Side-chain substitutions in an antibody Fv directed at RecX

The starting design is an antibody Fv modelled against the regulatory protein RecX from Pseudomonadaceae. All structures and outcomes here are computed predictions, not experimental measurements.

Target sequence: MPDQILFKPGNPDDKPVKQQLLEAEARSWIRRGYRTTERLEALKALLREKKRPESNISTLVEEMRRQWLRRGEWLS

Starting design: VH: EVQLVESGGGLVQPGGSLRLSCAASGFTFSNYLMNWVRQAPGKGLEWVSWIFLNGGRTYYADSVKGRFTISRDNAKNSLSLQMNSLRDEDTAVYYCARTDPQSPESGMDVWGQGTTVTVSS VL: DIQMTQSPSSVSASVGDRVTITCRASQGVTFWPAWYQQKPGKAPKFLIYAASKLKSGVPSRFSGSGSGTDFTLTISSLQPEDFATYYCLQDYDNGPTFGGGTKVEIK

In silico complex, binder last:
């Protein structure tokens, strides 16, 4: 598997790369402990301070919930 | 039609073993997280175990840890629960249930009809 | 395992009544709980995810709310098909835990 297709900058199919980046970011926040209600509200506040749109924040938090459900596939 | 069908329940003595199976049909089994949930007579639901899509990671309730083993065969669309060192408190109806981790809802949306395990001397 | 305490354990109600069920976790929950309905002799049915979001096809008389460790399920106007046992489910680090259930019975 490690020698399979590599994603390159400028790939015209944005959907698979965009989703991969979203999943990677979601997993990163979960690893940093952002998975309780209180911590999730703190994360939203941080992302608002960094000027991320509300729709982007909502999409990320929903992906975090799905990645938490799937944690057995990726969390050591 | 999306279906889950459990089998393998029966009467067993304490300390004995049983293997439960869950046959899946009507959906791409390998895309789903699979659960076992049990319900003792007259009691509430108790989550028992789940196994992730790739089959490598498993999780167990403390009450069954070390005695039960969940496994899946994605080529055969089947889920299994090997139950060893059975105790009276393991007496229950055992359900299998699927979860689509890509769904926004991400719940146990399809359940089997259940199979009954009775542990009695 | 983390404990989920549901209250009440049972409630006697009439068609048209407002019914509220509470679920309390012993520790902070991960993300948000789900709610399930079970009728006698049947497998459970998924109703609510992420504390307050209705599964598609679930009637709008069902609603959920809450945060932290305290969550509620409300049926705004009880219908004959709503007499059942209701369970909350919370996912924790080591896997999900159901509440003890609340049986909604006809008065």
């Amino acid at each position: 598997m490690p020698d399979q297709i590599l994603f390159k900058p400028g790939n015209p199919d944005d959907k698979p790369v965009k989703q991969q980046l979203l999943e990677a970011e979601a997993r990163s926040w979960i690893r940093r402990g952002y998975r309780t209600t209180e911590r999730l509200e703190a994360l939203k506040a941080l992302l608002r301070e960094k000027k991320r749109p509300e729709s982007n924040i909502s999409t990320l938090v929903e992906e975090m919930r799905r990645q938490w459900l799937r944690r057995g596939e990726w969390l050591s | 039609e999306v279906q889950l069908v459990e089998s393998g329940g029966g009467l067993v003595q304490p300390g004995g073993s049983l293997r439960l199976s869950c046959a899946a049909s009507g959906f791409t089994f390998s895309n789903y997280l699979m659960n076992w949930v049990r319900q003792a007579p007259g009691k509430g639901l108790e989550w028992v175990s789940w196994i992730f899509l790739n089959g490598g990671r498993t999780y167990y309730a403390d009450s069954v840890k070390g005695r039960f083993t969940i496994s899946r065969d994605n080529a055969k669309n089947s889920l299994s629960l090997q139950m060893n060192s059975l105790r009276d408190e393991d007496t229950a109806v055992y359900y299998c249930a699927r979860t689509d981790p890509q769904s926004p809802e991400s719940g146990m949306d399809v359940w089997g009809q259940g199979t009954t395990v009775t542990v009695s001397s | 395992d983390i404990q989920m305490t549901q209250s009440p354990s049972s409630v006697s109600a009439s068609v048209g009544d407002r019914v509220t069920i509470t679920c309390r976790a012993s520790q902070g929950v991960t993300f948000w709980p789900a709610w399930y309905q079970q009728k006698p002799g049947k497998a459970p049915k998924f109703l609510i995810y992420a504390a307050s979001k209705l599964k598609s096809g679930v009637p709008s008389r069902f609603s959920g709310s809450g945060s932290g460790t305290d969550f509620t399920l409300t049926i705004s106007s009880l219908q004959p098909e709503d007499f059942a046992t209701y369970y909350c489910l919370q996912d924790y680090d080591n896997g999900p835990t159901f509440g003890g259930g609340t049986k909604v019975e006809i008065k």

Numbering is sequential along each chain. Antibody residues are marked heavy-chain or light-chain, and unmarked residues belong to RecX.

The Fv sits mainly on a helical stretch from Val61 to Glu73. The heavy-chain loops cover Leu69 through Glu73, while light-chain Phe31 lies among Arg35, Leu40, Met64, Arg65 and Trp68. Salt bridges join light-chain Lys53 to Glu62, light-chain Asp91 to Arg71, and light-chain Asp93 to Arg35. Each round makes one substitution in the working design, the best variant so far, and is judged against it.

1. Modelling suggests that, with phenylalanine in place of heavy-chain Leu33, the binder retains about the same affinity. The ring keeps leucine's contact with Leu69 and also reaches Arg70, but heavy-chain Arg57 loses its hydrogen bond to the Leu75 backbone. Gains and losses may cancel, and leucine stays.

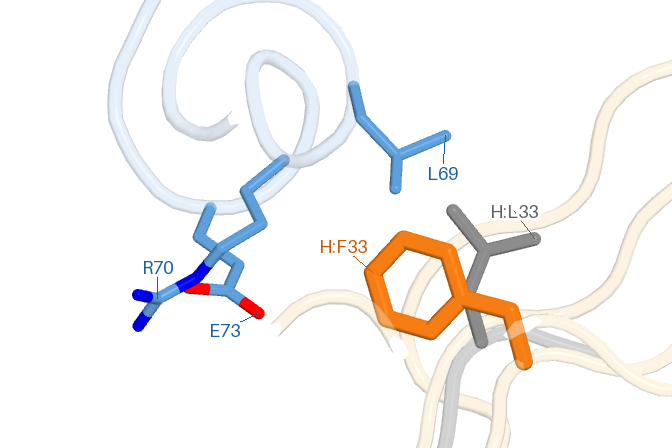
Phenylalanine (orange) in place of heavy-chain Leu33 (gray), with RecX Leu69, Arg70 and Glu73 (blue). In every panel, a dashed line is a polar contact in that particular model; the text follows the consensus of the predictions, so the two can differ.

2. The predicted result of asparagine in place of heavy-chain Ser106 is a neutral change. Serine, in CDR-H3, only grazes Arg65, Arg66 and Leu69, whereas asparagine rests against Leu69. That leucine is already well covered, so another neighbour probably adds little. Serine is kept.

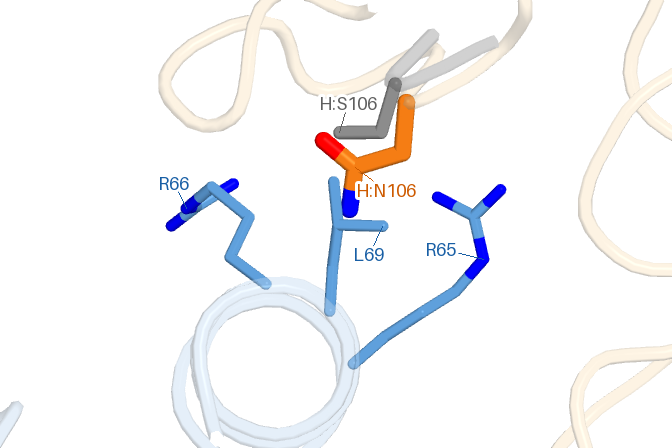
Asparagine in place of heavy-chain Ser106, with RecX Arg65, Arg66 and Leu69.

3. There is reason to expect that leucine in place of heavy-chain Pro101 makes binding much stronger. Both residues lie against Leu69 and Arg70, so their partners alone do not explain the size of the gain. Leucine may fill the space more fully, or free the CDR-H3 backbone from proline's constraint. It enters the working design.

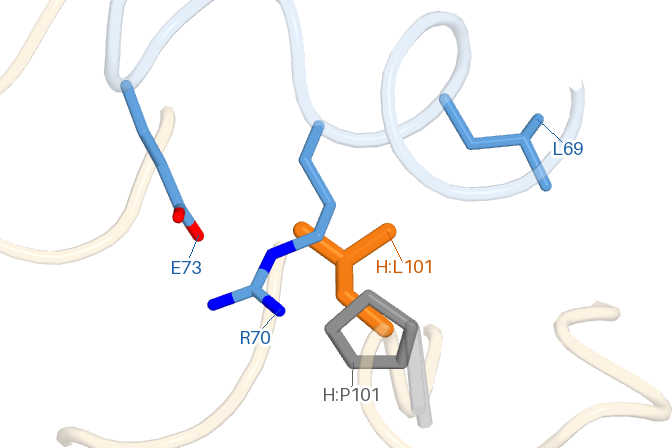
Leucine in place of heavy-chain Pro101, with RecX Leu69, Arg70 and Glu73.

4. If glycine is put in place of light-chain Tyr92, RecX is predicted to find the binder a tighter partner. This CDR-L3 position bonds to Arg71 through its backbone, with or without the ring. Neighbouring light-chain Asp91 now bonds to Trp68 through its backbone instead of its side chain, suggesting that glycine lets the loop settle differently. Glycine is carried forward.

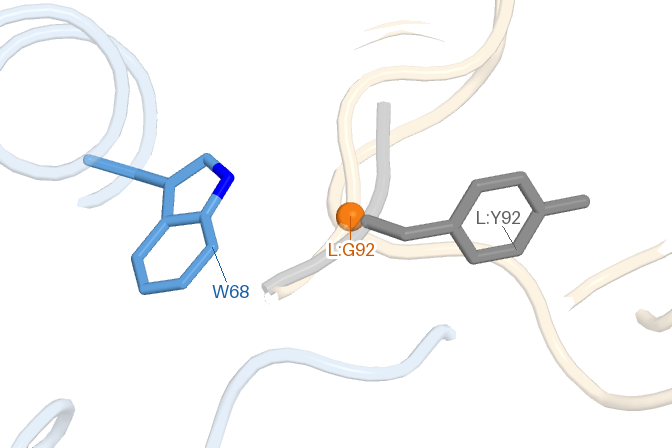
Glycine in place of light-chain Tyr92, with RecX Trp68.

5. Modelling suggests that, with glutamine in place of light-chain Gly92, the binder loses affinity. The backbone bond to Arg71 survives, but light-chain Asp91 reverts to its side-chain bond with Trp68. Glutamine adds no contact of its own and may disfavour the loop shape that glycine allows. Glycine remains.

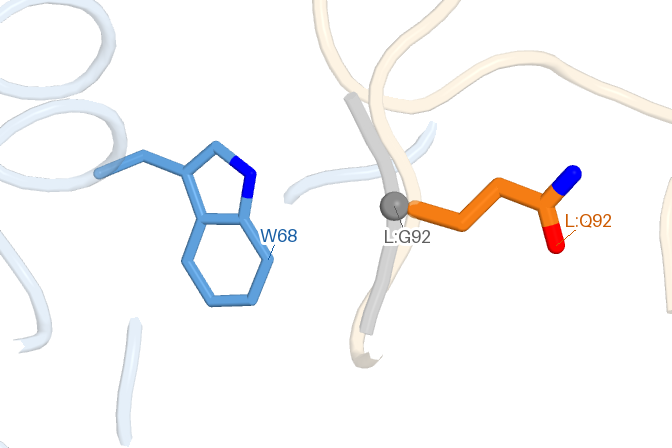
Glutamine in place of light-chain Gly92, with RecX Trp68.

6. For asparagine in place of light-chain Phe31, the prediction is a setback. Phenylalanine, in CDR-L1, nestles among Arg35, Leu40, Met64, Arg65 and Trp68, and its backbone pairs with that of Arg35. Asparagine holds no lasting contact, probably being too small and polar for this largely nonpolar pocket. The substitution is dropped.

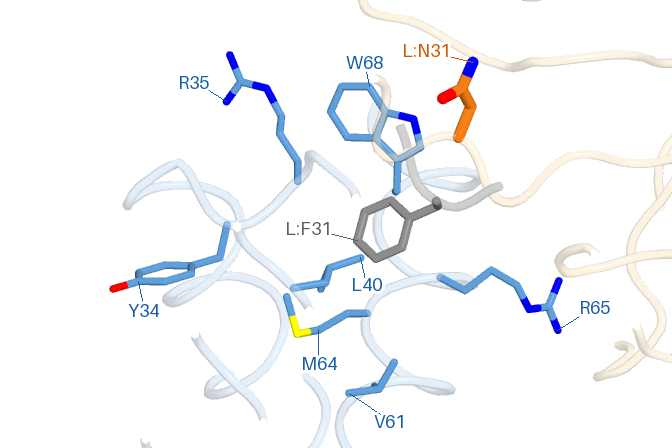
Asparagine in place of light-chain Phe31, with RecX Arg35, Leu40, Met64, Arg65 and Trp68.

7. There is reason to expect that aspartate in place of light-chain Phe31 makes binding weaker. The ring's broad contact shrinks to a slight brush with Arg65 and Trp68. Despite the nearby arginines, no salt bridge forms to offset the lost packing. Phenylalanine stays.

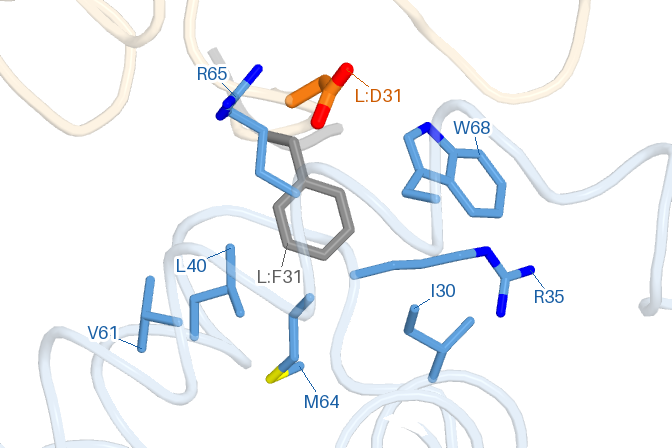
Aspartate in place of light-chain Phe31, with RecX Arg35, Leu40, Met64, Arg65 and Trp68.

8. With tyrosine in place of heavy-chain Phe52, RecX is expected to find the Fv a tighter partner. The CDR-H2 ring still lies on Arg70 and Gly72, now touches Glu73, and gains hydrogen bonds to the backbone of Leu69 and Gly72. The added hydroxyl plausibly satisfies exposed main-chain groups without sacrificing aromatic packing. Tyrosine joins the working design.

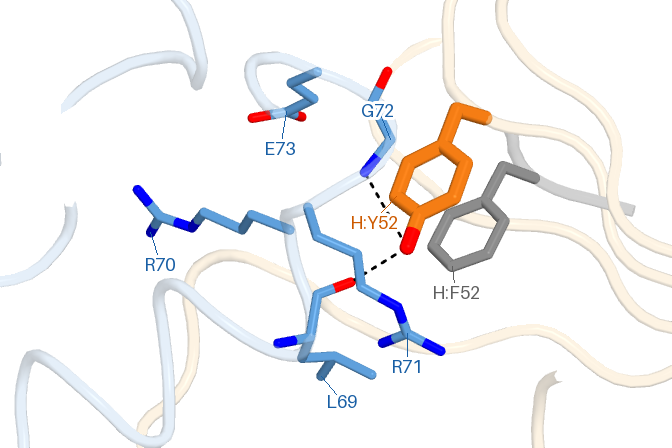
Tyrosine in place of heavy-chain Phe52, with RecX Leu69 through Glu73.

9. Modelling suggests that affinity holds roughly steady with serine in place of heavy-chain Arg57. Arginine reaches the backbone of Leu75, while the shorter serine bonds to that of Gly72, a residue both lean on. One hydrogen bond appears to stand in for the other, and arginine is kept.

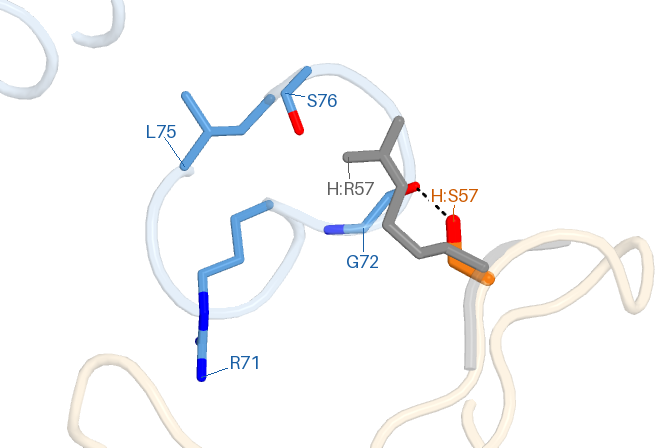
Serine in place of heavy-chain Arg57, with RecX Arg71, Gly72, Leu75 and Ser76.

10. The computed verdict on aspartate in place of heavy-chain Pro104 is a neutral change. The backbone bond to Arg65 persists, and the carboxylate adds a salt bridge with Arg66. Pairing charges means stripping water from both, which may consume the benefit. Proline remains.

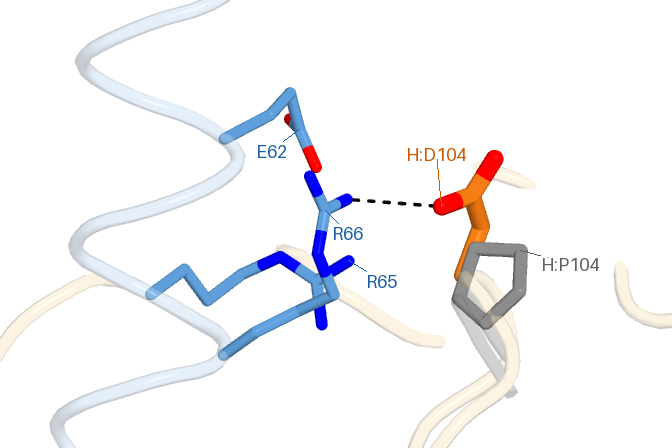
Aspartate in place of heavy-chain Pro104, with RecX Glu62, Arg65 and Arg66.

11. Serine in place of light-chain Tyr49 can be expected to weaken binding. This framework tyrosine rests against Arg65, which serine scarcely reaches. An aromatic ring offers arginine a broad surface, and its removal probably accounts for the loss. Tyrosine stays.

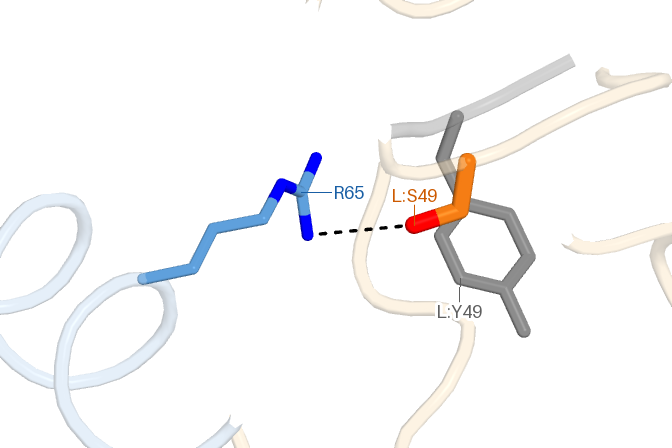
Serine in place of light-chain Tyr49, with RecX Arg65.

12. If aspartate is put in place of light-chain Gly95, RecX is predicted to find the binder a far looser partner. Glycine just skims Arg71, and aspartate makes no stable target contact. Heavy-chain Trp50 and heavy-chain Thr99 both lose Leu69, and light-chain Phe31 loses Ile30. A charged side chain may crowd CDR-L3 and disturb its neighbours. Glycine is kept.

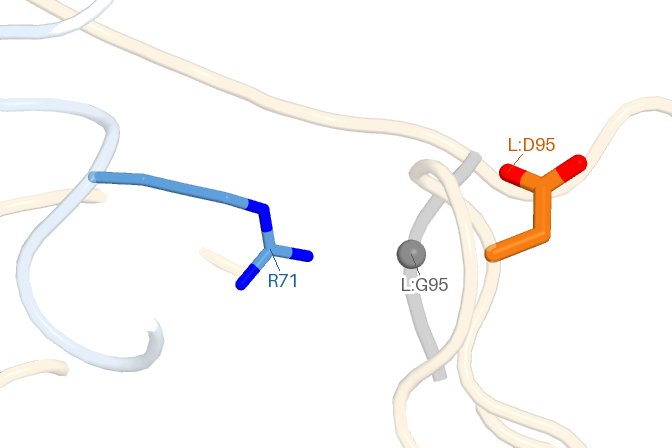
Aspartate in place of light-chain Gly95, with RecX Arg71.

13. Modelling suggests that, with proline in place of heavy-chain Tyr52, affinity falls. Proline touches only Gly72, giving up both hydrogen bonds and the packing against Arg70 and Glu73. Nearby CDR-H2 residues pick up contacts with Gly72 and Glu73, apparently too little to compensate. Tyrosine remains.

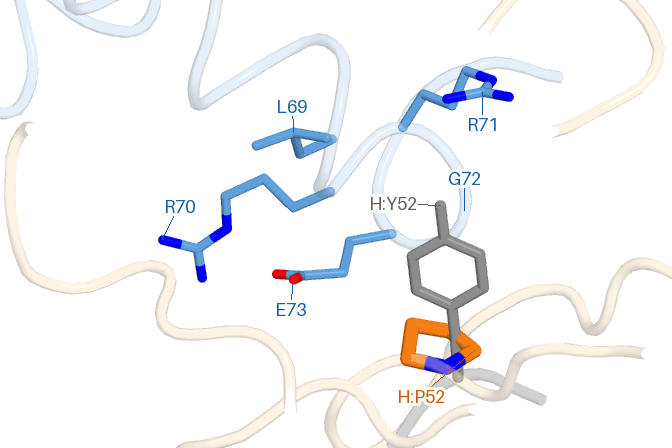
Proline in place of heavy-chain Tyr52, with RecX Leu69 through Glu73.

14. For lysine in place of light-chain Phe31, the prediction is a large setback. Lysine leaves the pocket, which by now includes Ile30, and merely brushes Arg35, Thr36 and Thr37. The loop's backbone pairings with Arg35 and Thr37 also vanish. A positive charge probably fits especially poorly in a nonpolar site flanked by arginines. It is not adopted.

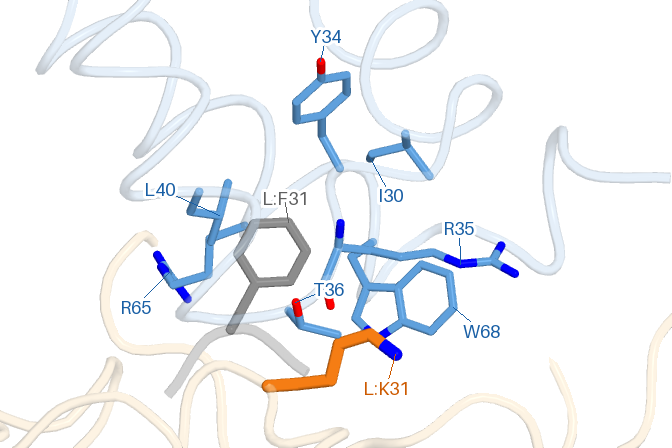
Lysine in place of light-chain Phe31, with RecX Ile30, Arg35, Thr36, Thr37 and Trp68.

15. There is reason to expect that tyrosine in place of light-chain Phe31 makes binding weaker. The ring keeps most of its neighbours and gains a hydrogen bond to the Tyr34 backbone, but loses Ile30 and the backbone pairing with Arg35. Accommodating the hydroxyl seems to shift the residue from its best seat. Phenylalanine is retained.

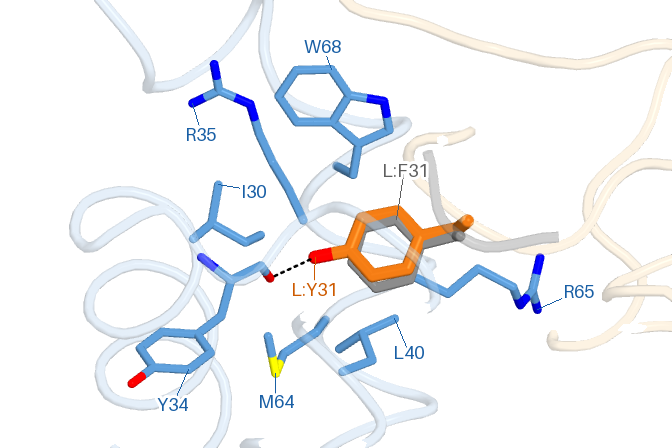
Tyrosine in place of light-chain Phe31, with RecX Ile30, Tyr34, Arg35 and Trp68.

16. With asparagine in place of heavy-chain Leu101, RecX is expected to find the Fv a looser partner. Asparagine still meets Leu69 and Arg70, but lacks the hydrogen bond that leucine's backbone makes to Arg70 in the working design. Since the side chains are similar in size, nonpolar character probably matters here. Leucine stays.

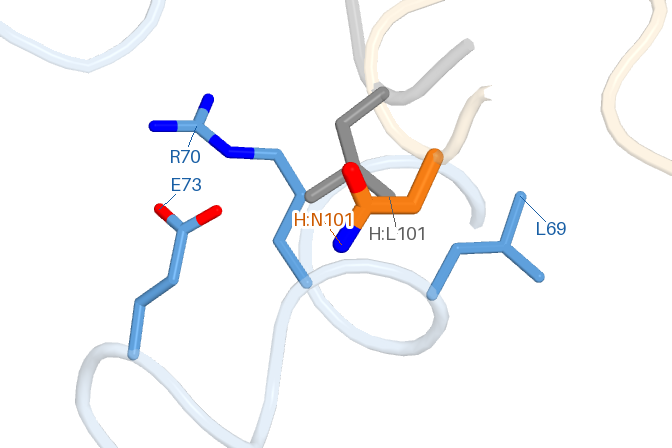
Asparagine in place of heavy-chain Leu101, with RecX Leu69, Arg70 and Glu73.

17. Modelling suggests that, with asparagine in place of light-chain Gly92, the binder keeps about the same affinity. The backbone bond to Arg71 holds, although light-chain Val29 loses its pairing with Thr37. Asparagine adopts glycine-like backbone angles more readily than glutamine or tyrosine, which could explain why it is tolerated. Glycine remains.

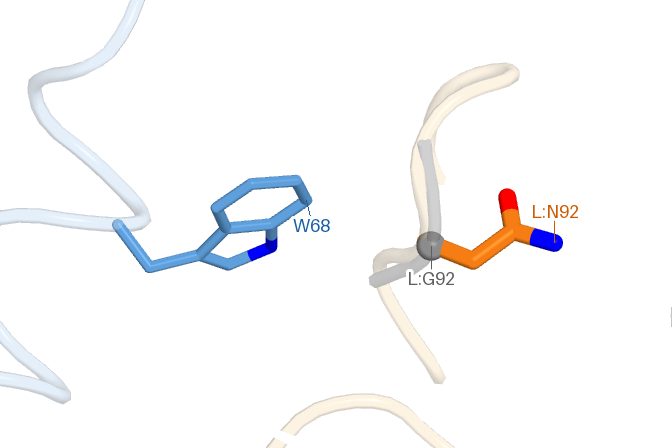
Asparagine in place of light-chain Gly92, with RecX Trp68.

18. The predicted result of aspartate in place of heavy-chain Ser103 is a neutral change. Serine has only a glancing contact with Arg66, and aspartate has no consistent partner. This CDR-H3 side chain seems to contribute little either way, and serine is kept.

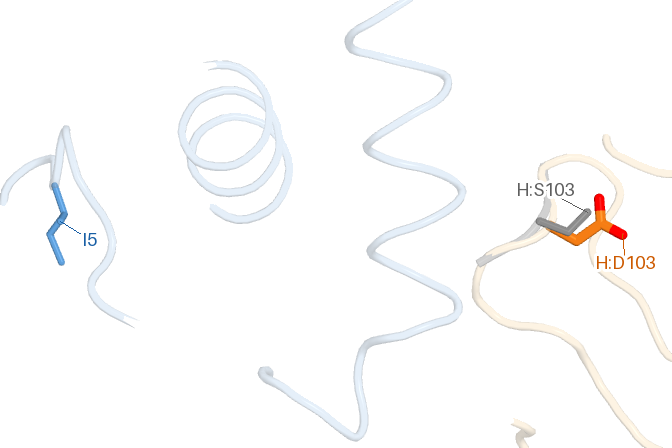
Aspartate in place of heavy-chain Ser103, with RecX Ile5.

The best design overall is the one reached in round 8, carrying heavy-chain Leu101, light-chain Gly92 and heavy-chain Tyr52. It ranks far above the start in the predictions, and its interface is modelled with confidence.

Final design: VH: EVQLVESGGGLVQPGGSLRLSCAASGFTFSNYLMNWVRQAPGKGLEWVSWIYLNGGRTYYADSVKGRFTISRDNAKNSLSLQMNSLRDEDTAVYYCARTDLQSPESGMDVWGQGTTVTVSS VL: DIQMTQSPSSVSASVGDRVTITCRASQGVTFWPAWYQQKPGKAPKFLIYAASKLKSGVPSRFSGSGSGTDFTLTISSLQPEDFATYYCLQDGDNGPTFGGGTKVEIK

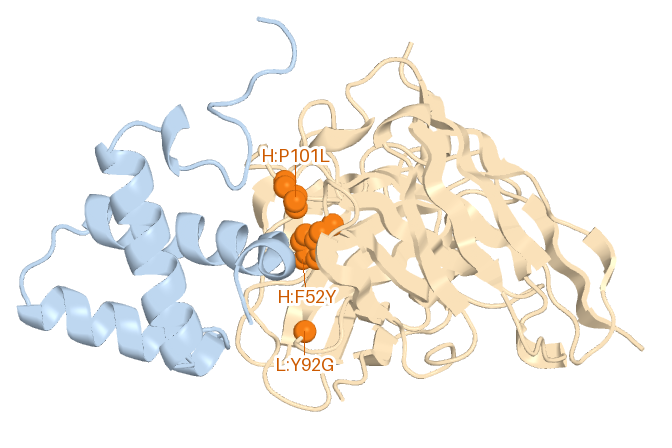
The final complex, with RecX in pale blue, the Fv in pale orange and the side chains that differ from the start as orange spheres.

The predictions favour a binder that holds two neighbouring patches of RecX. The pocket around Leu40, Met64 and Trp68 prefers phenylalanine at light-chain position 31 over every alternative tried. The stretch from Leu69 to Glu73 prefers nonpolar leucine at heavy-chain position 101 and tyrosine at heavy-chain position 52, where a hydroxyl can reach the target's backbone. In support, light-chain Tyr49 supplies a ring for Arg65, and light-chain position 92 does best with glycine or asparagine, probably for reasons of loop shape. The salt bridges to Arg35, Glu62 and Arg71 persist, though no round tests them directly.

The predictions argue most strongly against lysine at light-chain position 31 and aspartate in place of light-chain Gly95. They also disfavour polar groups in the phenylalanine pocket, even a single hydroxyl, and loss of the ring at heavy-chain position 52 or light-chain position 49. Although the site is rich in arginine, none of the added aspartates improves predicted binding: close fit and well-placed hydrogen bonds appear to count for more than extra opposite charge.